Designing a nanobody against a bacterial DUF4911 protein

A phenylalanine on one of the target's helices is the landmark of this site, with a second phenylalanine and a histidine about a turn away and charged loop residues nearby. The target is a bacterial DUF4911 domain-containing protein, and the binder is a nanobody. All structures and binding outcomes here come from a model, and none has been measured.

Target sequence: MPKASTKRYYRIDRREVHFLKFILEGYSGVAVMRTLDPQNGFVVLYVSPGCEKEVDMILSDLKGQIRIEKAELLEREGL

Starting nanobody: QVQLQESGGGLVQPGGSLRLSCAASGRSISDSILSWFRQAPGKEREFVAVAGRRPGITFYADSVQGRFTVSRDDAKNTVYLQMNSLKPEDTAVYYCAILVVDEYDNEELYWGQGTQVTVSA

Predicted structure:
Amino acid sequence: MPKASTKRYYRIDRREVHFLKFILEGYSGVAVMRTLDPQNGFVVLYVSPGCEKEVDMILSDLKGQIRIEKAELLEREGL
Amino acid sequence: QVQLQESGGGLVQPGGSLRLSCAASGRSISDSILSWFRQAPGKEREFVAVAGRRPGITFYADSVQGRFTVSRDDAKNTVYLQMNSLKPEDTAVYYCAILVVDEYDNEELYWGQGTQVTVSA
């Protein structure tokens, strides 16, 4: 059964965009990250099907070190 | 343009410790993301640890969490991996990797040539 990627929108510390991208893409390819607004740290994650819990765990582990906030407005607009 | 030289590998008994070093030349590592990967015989290369550009920002694979510590010494242009409580399944060639981000946010990844770590009773 084909499954579509899940989109998730976040605002993160813009200084750590490349760090998070490296982890998500280099760590078994659980998600692909695209920067929507580099100045304000808005990103979208395309989470691979079946990897939702792994991405949750990675983000949870990082929240003590990096500001990561859901970007609910961008999520509602589907960008 | 960036050259990486790992050292510190060797043969060690289970429960032992090793400290790997990766000396960089050709460019300062101060603005780079620094990482370690490993490849065991018959397996794909896997992530081990990464240190971000800012102090205290690190991430570890579950299999090494609590046993391995990545660190950097920007003055010596060197990244380290302290490996404690070593297990036979840690046996692998260990590679350091540096992610350089330029002023246009382009990324370039550089790899070392590897150092062998063997954990055997």

Residues are numbered sequentially along each chain, without an antibody numbering scheme. At the start, the landmark, target Phe22, meets binder Ser35, Phe37, Val50, Leu99 and Leu109. The binder's CDR2 loop lies against target Phe19, Glu16 and Gln65, while CDR3 meets target His18. Each candidate is made by changing the template, the best design so far, and is compared with it.

1. Ser35Lys/Gly52Pro changes a CDR1 serine resting on target Phe22 and a CDR2 glycine that grazes target Phe19. Predicted affinity is far lower, and the model cannot place the binder with confidence. A long, charged lysine probably suits the aromatic surface poorly, and proline may distort the loop; either could be responsible.

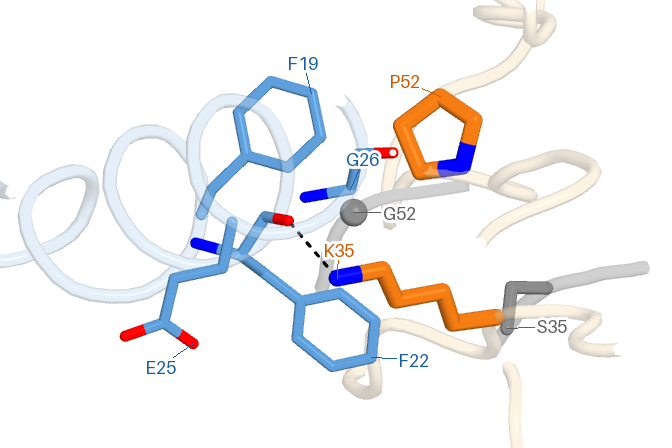
Ser35Lys/Gly52Pro near target Phe19, Phe22, Glu25 and Gly26, with old side chains gray, new ones orange and target residues blue. In every panel, a dashed line is a polar contact in that particular model; the description keeps to bonds found in a majority of the models.

2. Arg53Gln/Ile57Leu alters CDR2, where Arg53 hydrogen-bonds to the backbone of target Arg15 and Ile57 lies against target Phe19, Gln65 and Ile66. This candidate scores above the start and becomes the template. Leu57 keeps the same partners, while Gln53 only brushes Arg15. Binder Arg54 leaves Arg15 and loses its salt bridge to target Asp13, but gains a hydrogen bond to the Gln65 backbone. Less positive charge beside Arg15 may help, although the two changes cannot be separated.

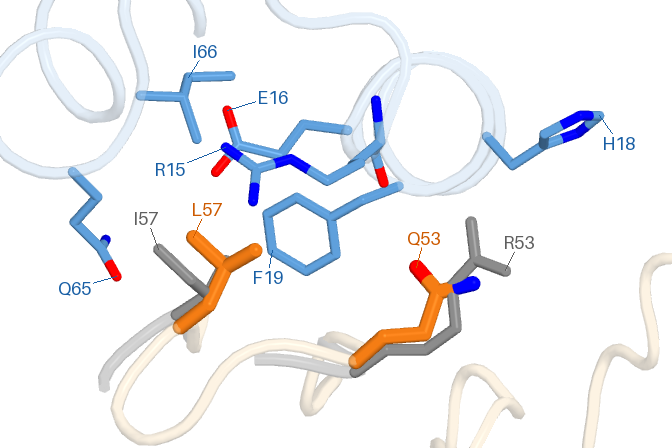
Arg53Gln/Ile57Leu with target Arg15, Glu16, His18, Phe19, Gln65 and Ile66.

3. Val101Phe enlarges a CDR3 residue that sits against target His18. By the model, the candidate is less likely to bind. The ring still touches only His18, so in this template the added bulk seems to find no further use.

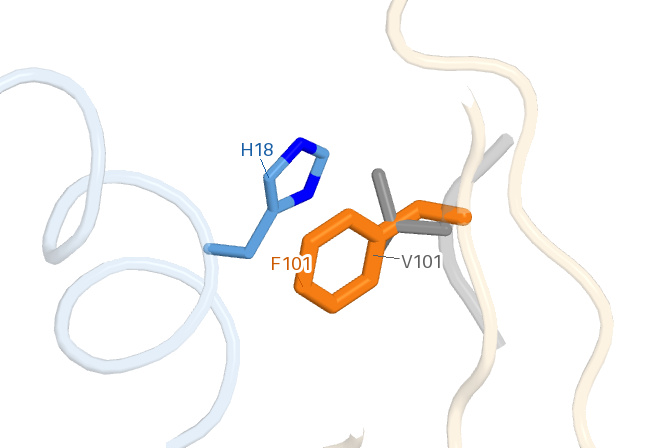
Val101Phe beside target His18.

4. Ser32Ala/Val101Phe pairs that change beside target His18 with one at a CDR1 serine that has no steady target contact. Predicted affinity is lower than the template's. Ala32 finds no partner, Phe101 again meets only His18, and binder Glu107 loses its packing against that histidine, perhaps because the ring crowds it.

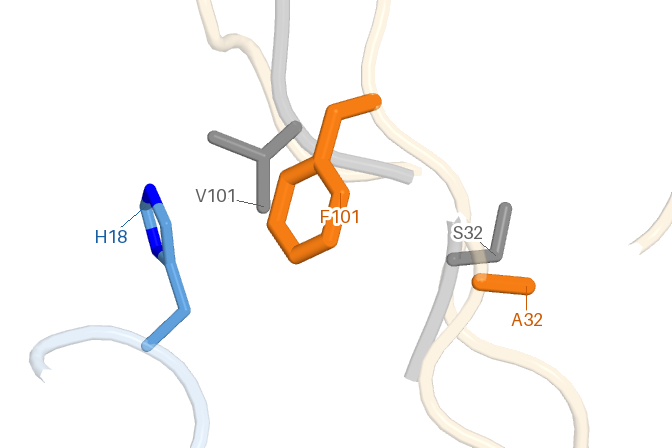
Ser32Ala/Val101Phe with target His18.

5. Gln53Arg/Arg54Ser/Leu57Ile restores two starting residues and shortens Arg54, which forms a salt bridge with target Glu16 and bonds to the target's Gln65 backbone. Gln53 skims target Arg15, and Leu57 touches target Phe19, Gln65 and Ile66. The candidate scores below the template. Ser54 offers Glu16 only a hydrogen bond, and Ile57 trades Gln65 for Glu16. The lost charge pair is a plausible cost, but the reversions may also contribute.

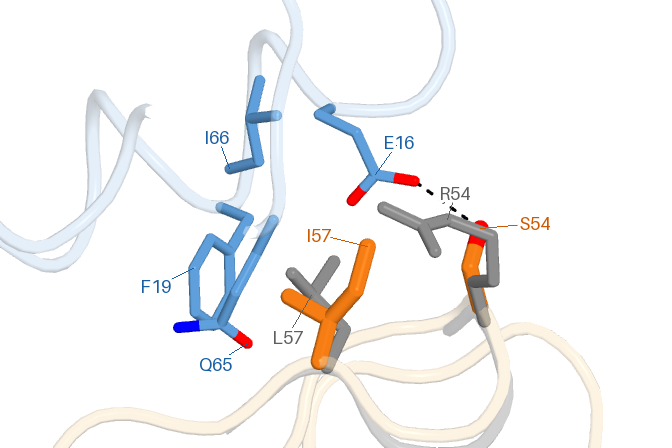
Arg54Ser and Leu57Ile with target Glu16, Phe19, Gln65 and Ile66.

6. Ser28Thr/Val101Phe changes a CDR1 serine with no lasting target contact, together with the valine against target His18. The model rates it less likely to bind. Thr28 makes no steady contact, and Phe101 reaches only His18. Binder Ile33 loses target Phe22 and binder Phe59 loses target Ile58, suggesting a looser hydrophobic fit.

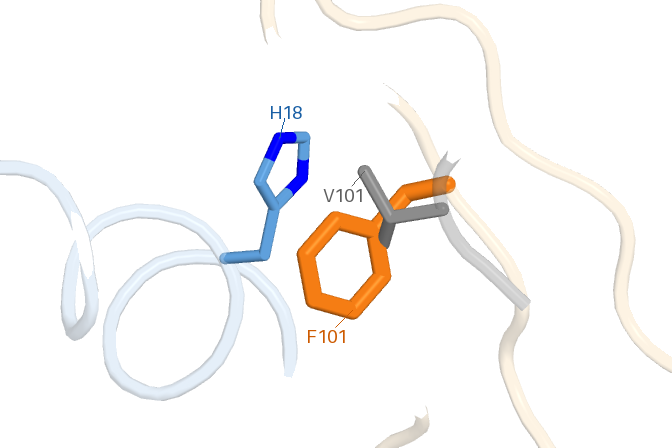
Val101Phe next to target His18.

7. Gln53Trp/Arg54Asp/Leu57Ile replaces the glutamine near target Arg15, the arginine bridging target Glu16 and Gln65, and the leucine against target Phe19, Gln65 and Ile66. Predicted affinity is much lower. Trp53 hardly reaches Arg15, Ile57 loses Gln65, and Asp54 has no steady partner. Putting an acid where a base paired with Glu16 probably turns attraction into repulsion, though that change is not tested alone.

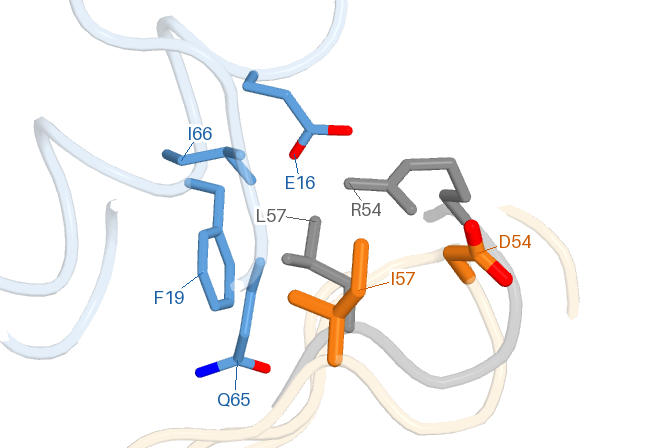
Arg54Asp and Leu57Ile with target Glu16, Phe19, Gln65 and Ile66.

8. Arg54Leu/Thr58Val removes the arginine that holds target Glu16 and Gln65, and changes a CDR2 threonine whose backbone also bonds to Gln65. It scores below the template. Val58 keeps the backbone bond, which needs no particular side chain. Leu54 rests against target Arg15 and Glu16, but it cannot supply the arginine's polar bonds, which is the likelier source of the loss.

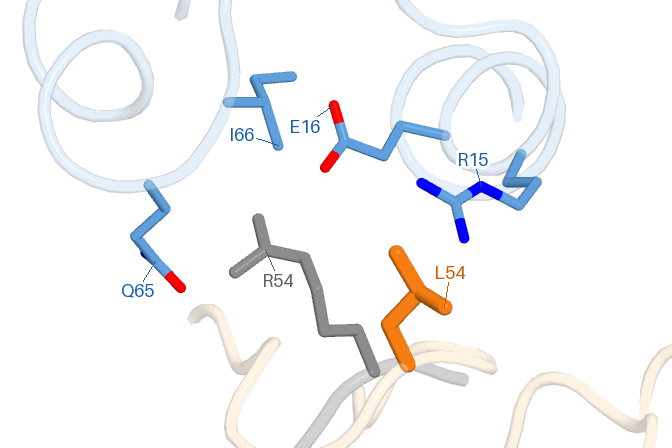
Arg54Leu with target Arg15, Glu16, Gln65 and Ile66.

9. Leu57Phe/Leu99Val enlarges the leucine against target Phe19, Gln65 and Ile66, and shortens a CDR3 leucine on target Phe22. This candidate is less likely to bind, by the model. Val99 still touches Phe22, and Phe57 adds target Glu16. Binder Arg54, however, loses its Gln65 bond and comes close to the like charge of target Arg15, suggesting that the larger ring displaces it.

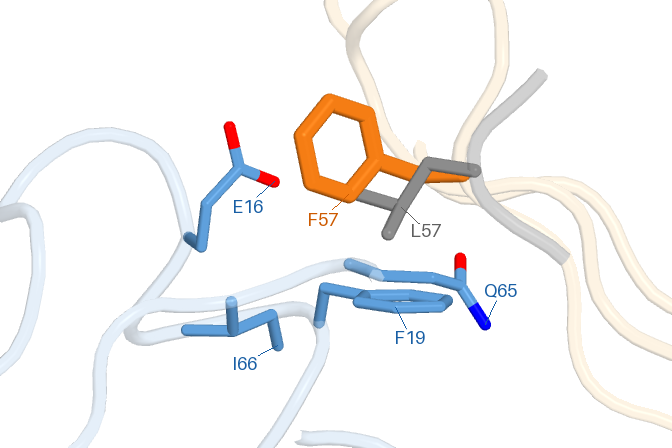
Leu57Phe with target Glu16, Phe19, Gln65 and Ile66.

10. Gly52Ser/Gln53Trp/Glu103Tyr changes two residues in light contact with target Phe19 and Arg15, respectively, and a CDR3 glutamate without a steady partner. Predicted affinity is lower. Ser52 now presses against Phe19, Trp53 lies along Arg15 and bonds to its backbone, and Tyr103 stays unengaged. Binder Ile33 loses target Phe22, but the contacts do not clearly explain the result.

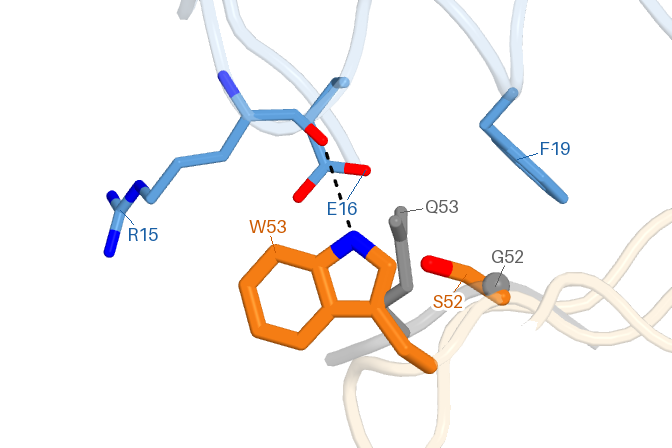
Gly52Ser and Gln53Trp with target Arg15, Glu16 and Phe19.

11. Gly52Tyr/Leu57Tyr/Thr58Ser puts rings at two positions facing target Phe19 and trims the threonine whose backbone bonds to target Gln65. The candidate scores far below the template, with no reliable bound arrangement. Two tyrosines may be more than the space beside Phe19 can hold.

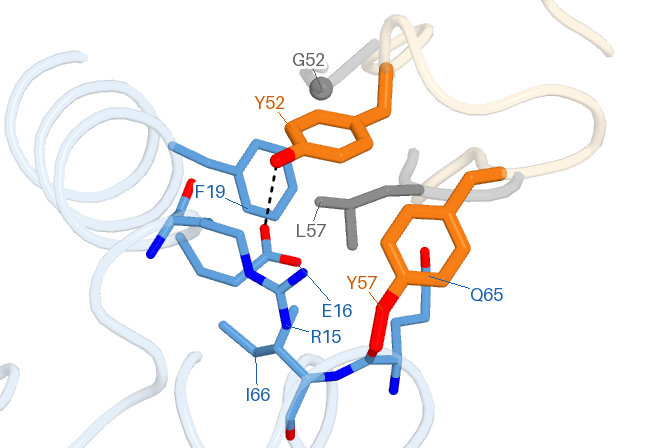
Gly52Tyr and Leu57Tyr with target Arg15, Glu16, Phe19, Gln65 and Ile66.

12. Ile33Met/Gly52Met changes the CDR1 isoleucine that touches target His18, Phe19 and Phe22, and the glycine at the edge of Phe19. The model finds it far less likely to bind and settles on no trustworthy complex. Even a flexible, hydrophobic side chain may be too large at binder position 52, although Met33 could share the blame.

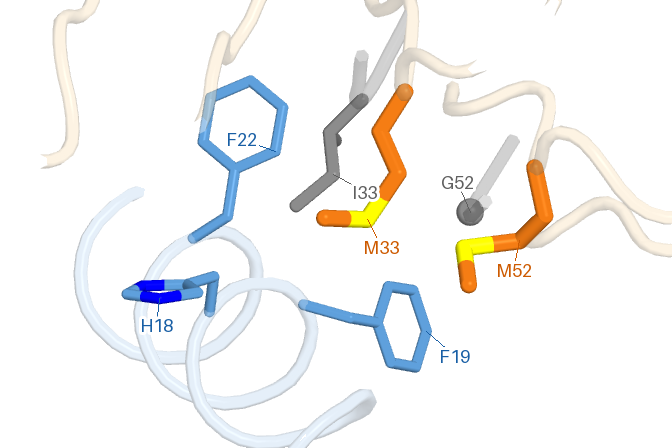
Ile33Met/Gly52Met with target His18, Phe19 and Phe22.

13. Gly52Lys/Leu109Met alters two slight contacts, one from CDR2 to target Phe19 and one from CDR3 to target Phe22. Predicted affinity is much lower, and the binder's placement is again uncertain. Every replacement of Gly52 has accompanied a loss, the mildest with small serine. This suggests a tight space or a backbone shape that needs glycine, though other changes were always present.

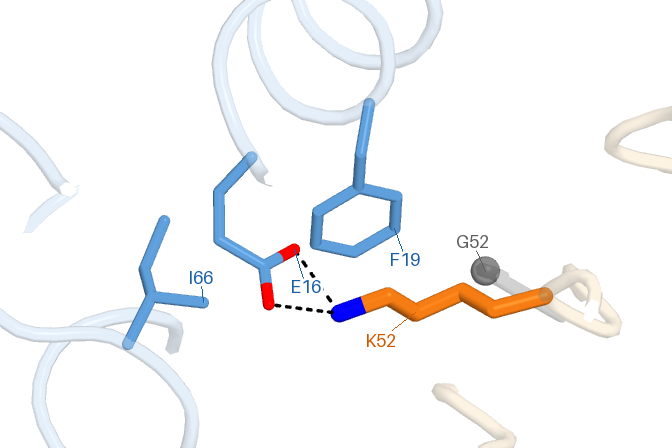
Gly52Lys with target Glu16, Phe19 and Ile66.

14. Gly56Ile adds a branched side chain to a CDR2 glycine that just reaches target Gln65. It scores below the template. Ile56 gains no real contact, while binder Arg54 loses its Gln65 bond and approaches target Arg15. The glycine probably allows a loop shape that aims the arginine favorably.

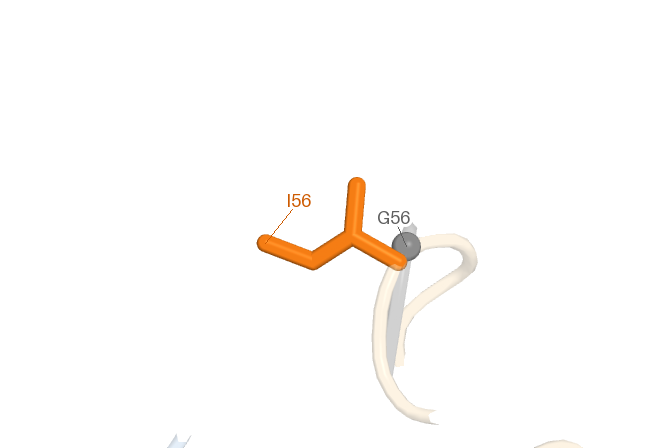
Gly56Ile, with no target residue close enough to be drawn.

15. Ser28Thr/Ile33Thr/Glu108Asp changes the isoleucine against target His18, Phe19 and Phe22, plus two residues without steady target contacts, in CDR1 and CDR3. Predicted affinity is higher, and this becomes the template. Thr33 keeps all three partners, while Thr28 and Asp108 have none. Binder Phe37 and Phe47 gain target Gly26, and Gln53 settles against target Arg15, although binder Asp105 loses its hydrogen bond to His18. The smaller Thr33 may let the binder reseat on the helix, but no single change can be credited.

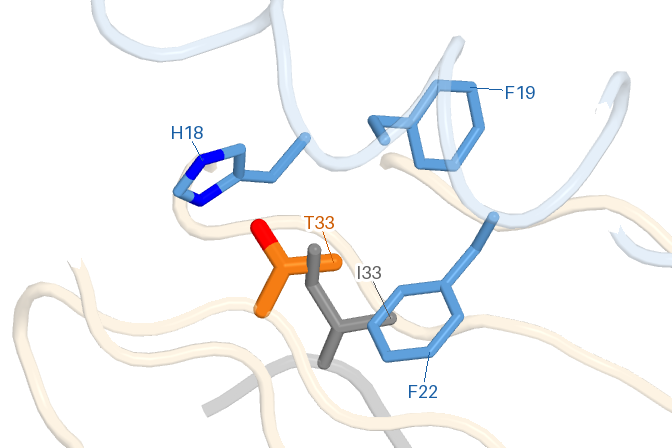
Ile33Thr with target His18, Phe19 and Phe22.

16. Val101Phe is made on this new template, where the valine only grazes target His18. The candidate is more likely to bind, by the model, and is kept. Phe101 now fits among target Arg14, His18, Thr35 and Pro38. Binder Asp105 gains a salt bridge to Arg14 and a hydrogen bond to target Gln39, and the backbone of binder Leu99 bonds to His18. The same change lowered predicted affinity earlier, even alongside Thr28, so Thr33, Asp108 or both probably help the ring reach this patch.

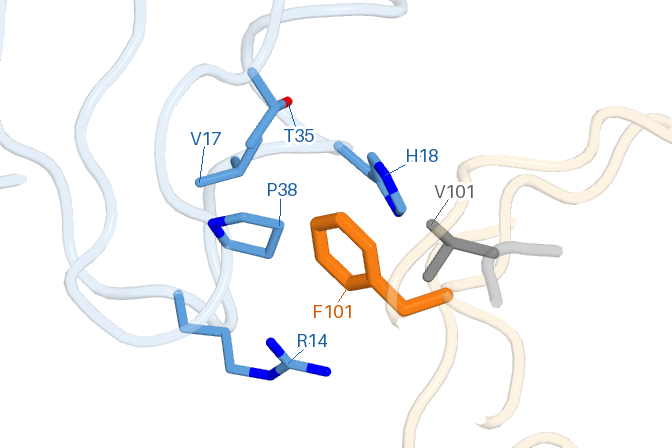
Val101Phe with target Arg14, Val17, His18, Thr35 and Pro38.

Candidate 16 is the best design overall. It carries Ser28Thr/Ile33Thr/Arg53Gln/Ile57Leu/Val101Phe/Glu108Asp, its predicted affinity is far higher than the start's, and its modelled interface is confident.

Final nanobody: QVQLQESGGGLVQPGGSLRLSCAASGRTISDSTLSWFRQAPGKEREFVAVAGQRPGLTFYADSVQGRFTVSRDDAKNTVYLQMNSLKPEDTAVYYCAILVFDEYDNEDLYWGQGTQVTVSA

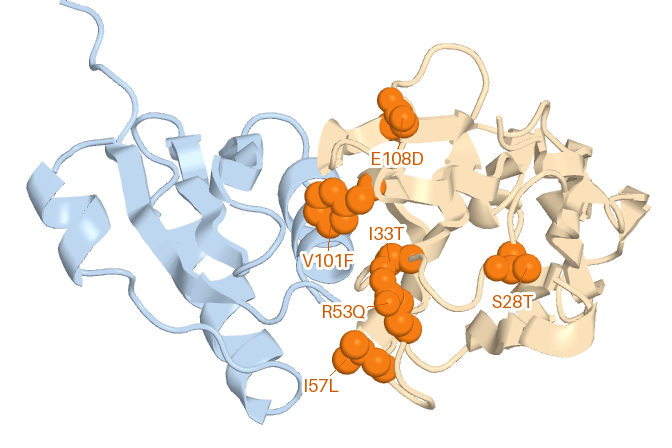
The final complex, with the target pale blue, the binder pale orange and side chains that differ from the start as orange spheres.

The predictions favor a close, mostly hydrophobic cover over target Phe19 and Phe22, supplied by binder Phe37, Val50, Leu57, Phe59, Leu99 and Leu109, with small polar residues at 33 and 35. In CDR2, they favor neutral Gln53 beside target Arg15 and positive Arg54 linking target Glu16 to the Gln65 backbone. In CDR3, they favor acidic Asp105 for target Arg14 and Glu107 for target His18 and Thr35. An aromatic residue at binder position 101 is favored only when the rest of the binder lets it reach past His18 to Arg14, Thr35 and Pro38.

The predictions argue against replacing binder Gly56 with a bulky residue or removing the positive charge at 54. On evidence from combined changes, they also argue against any side chain at 52, rings at 57 and lysine at 35.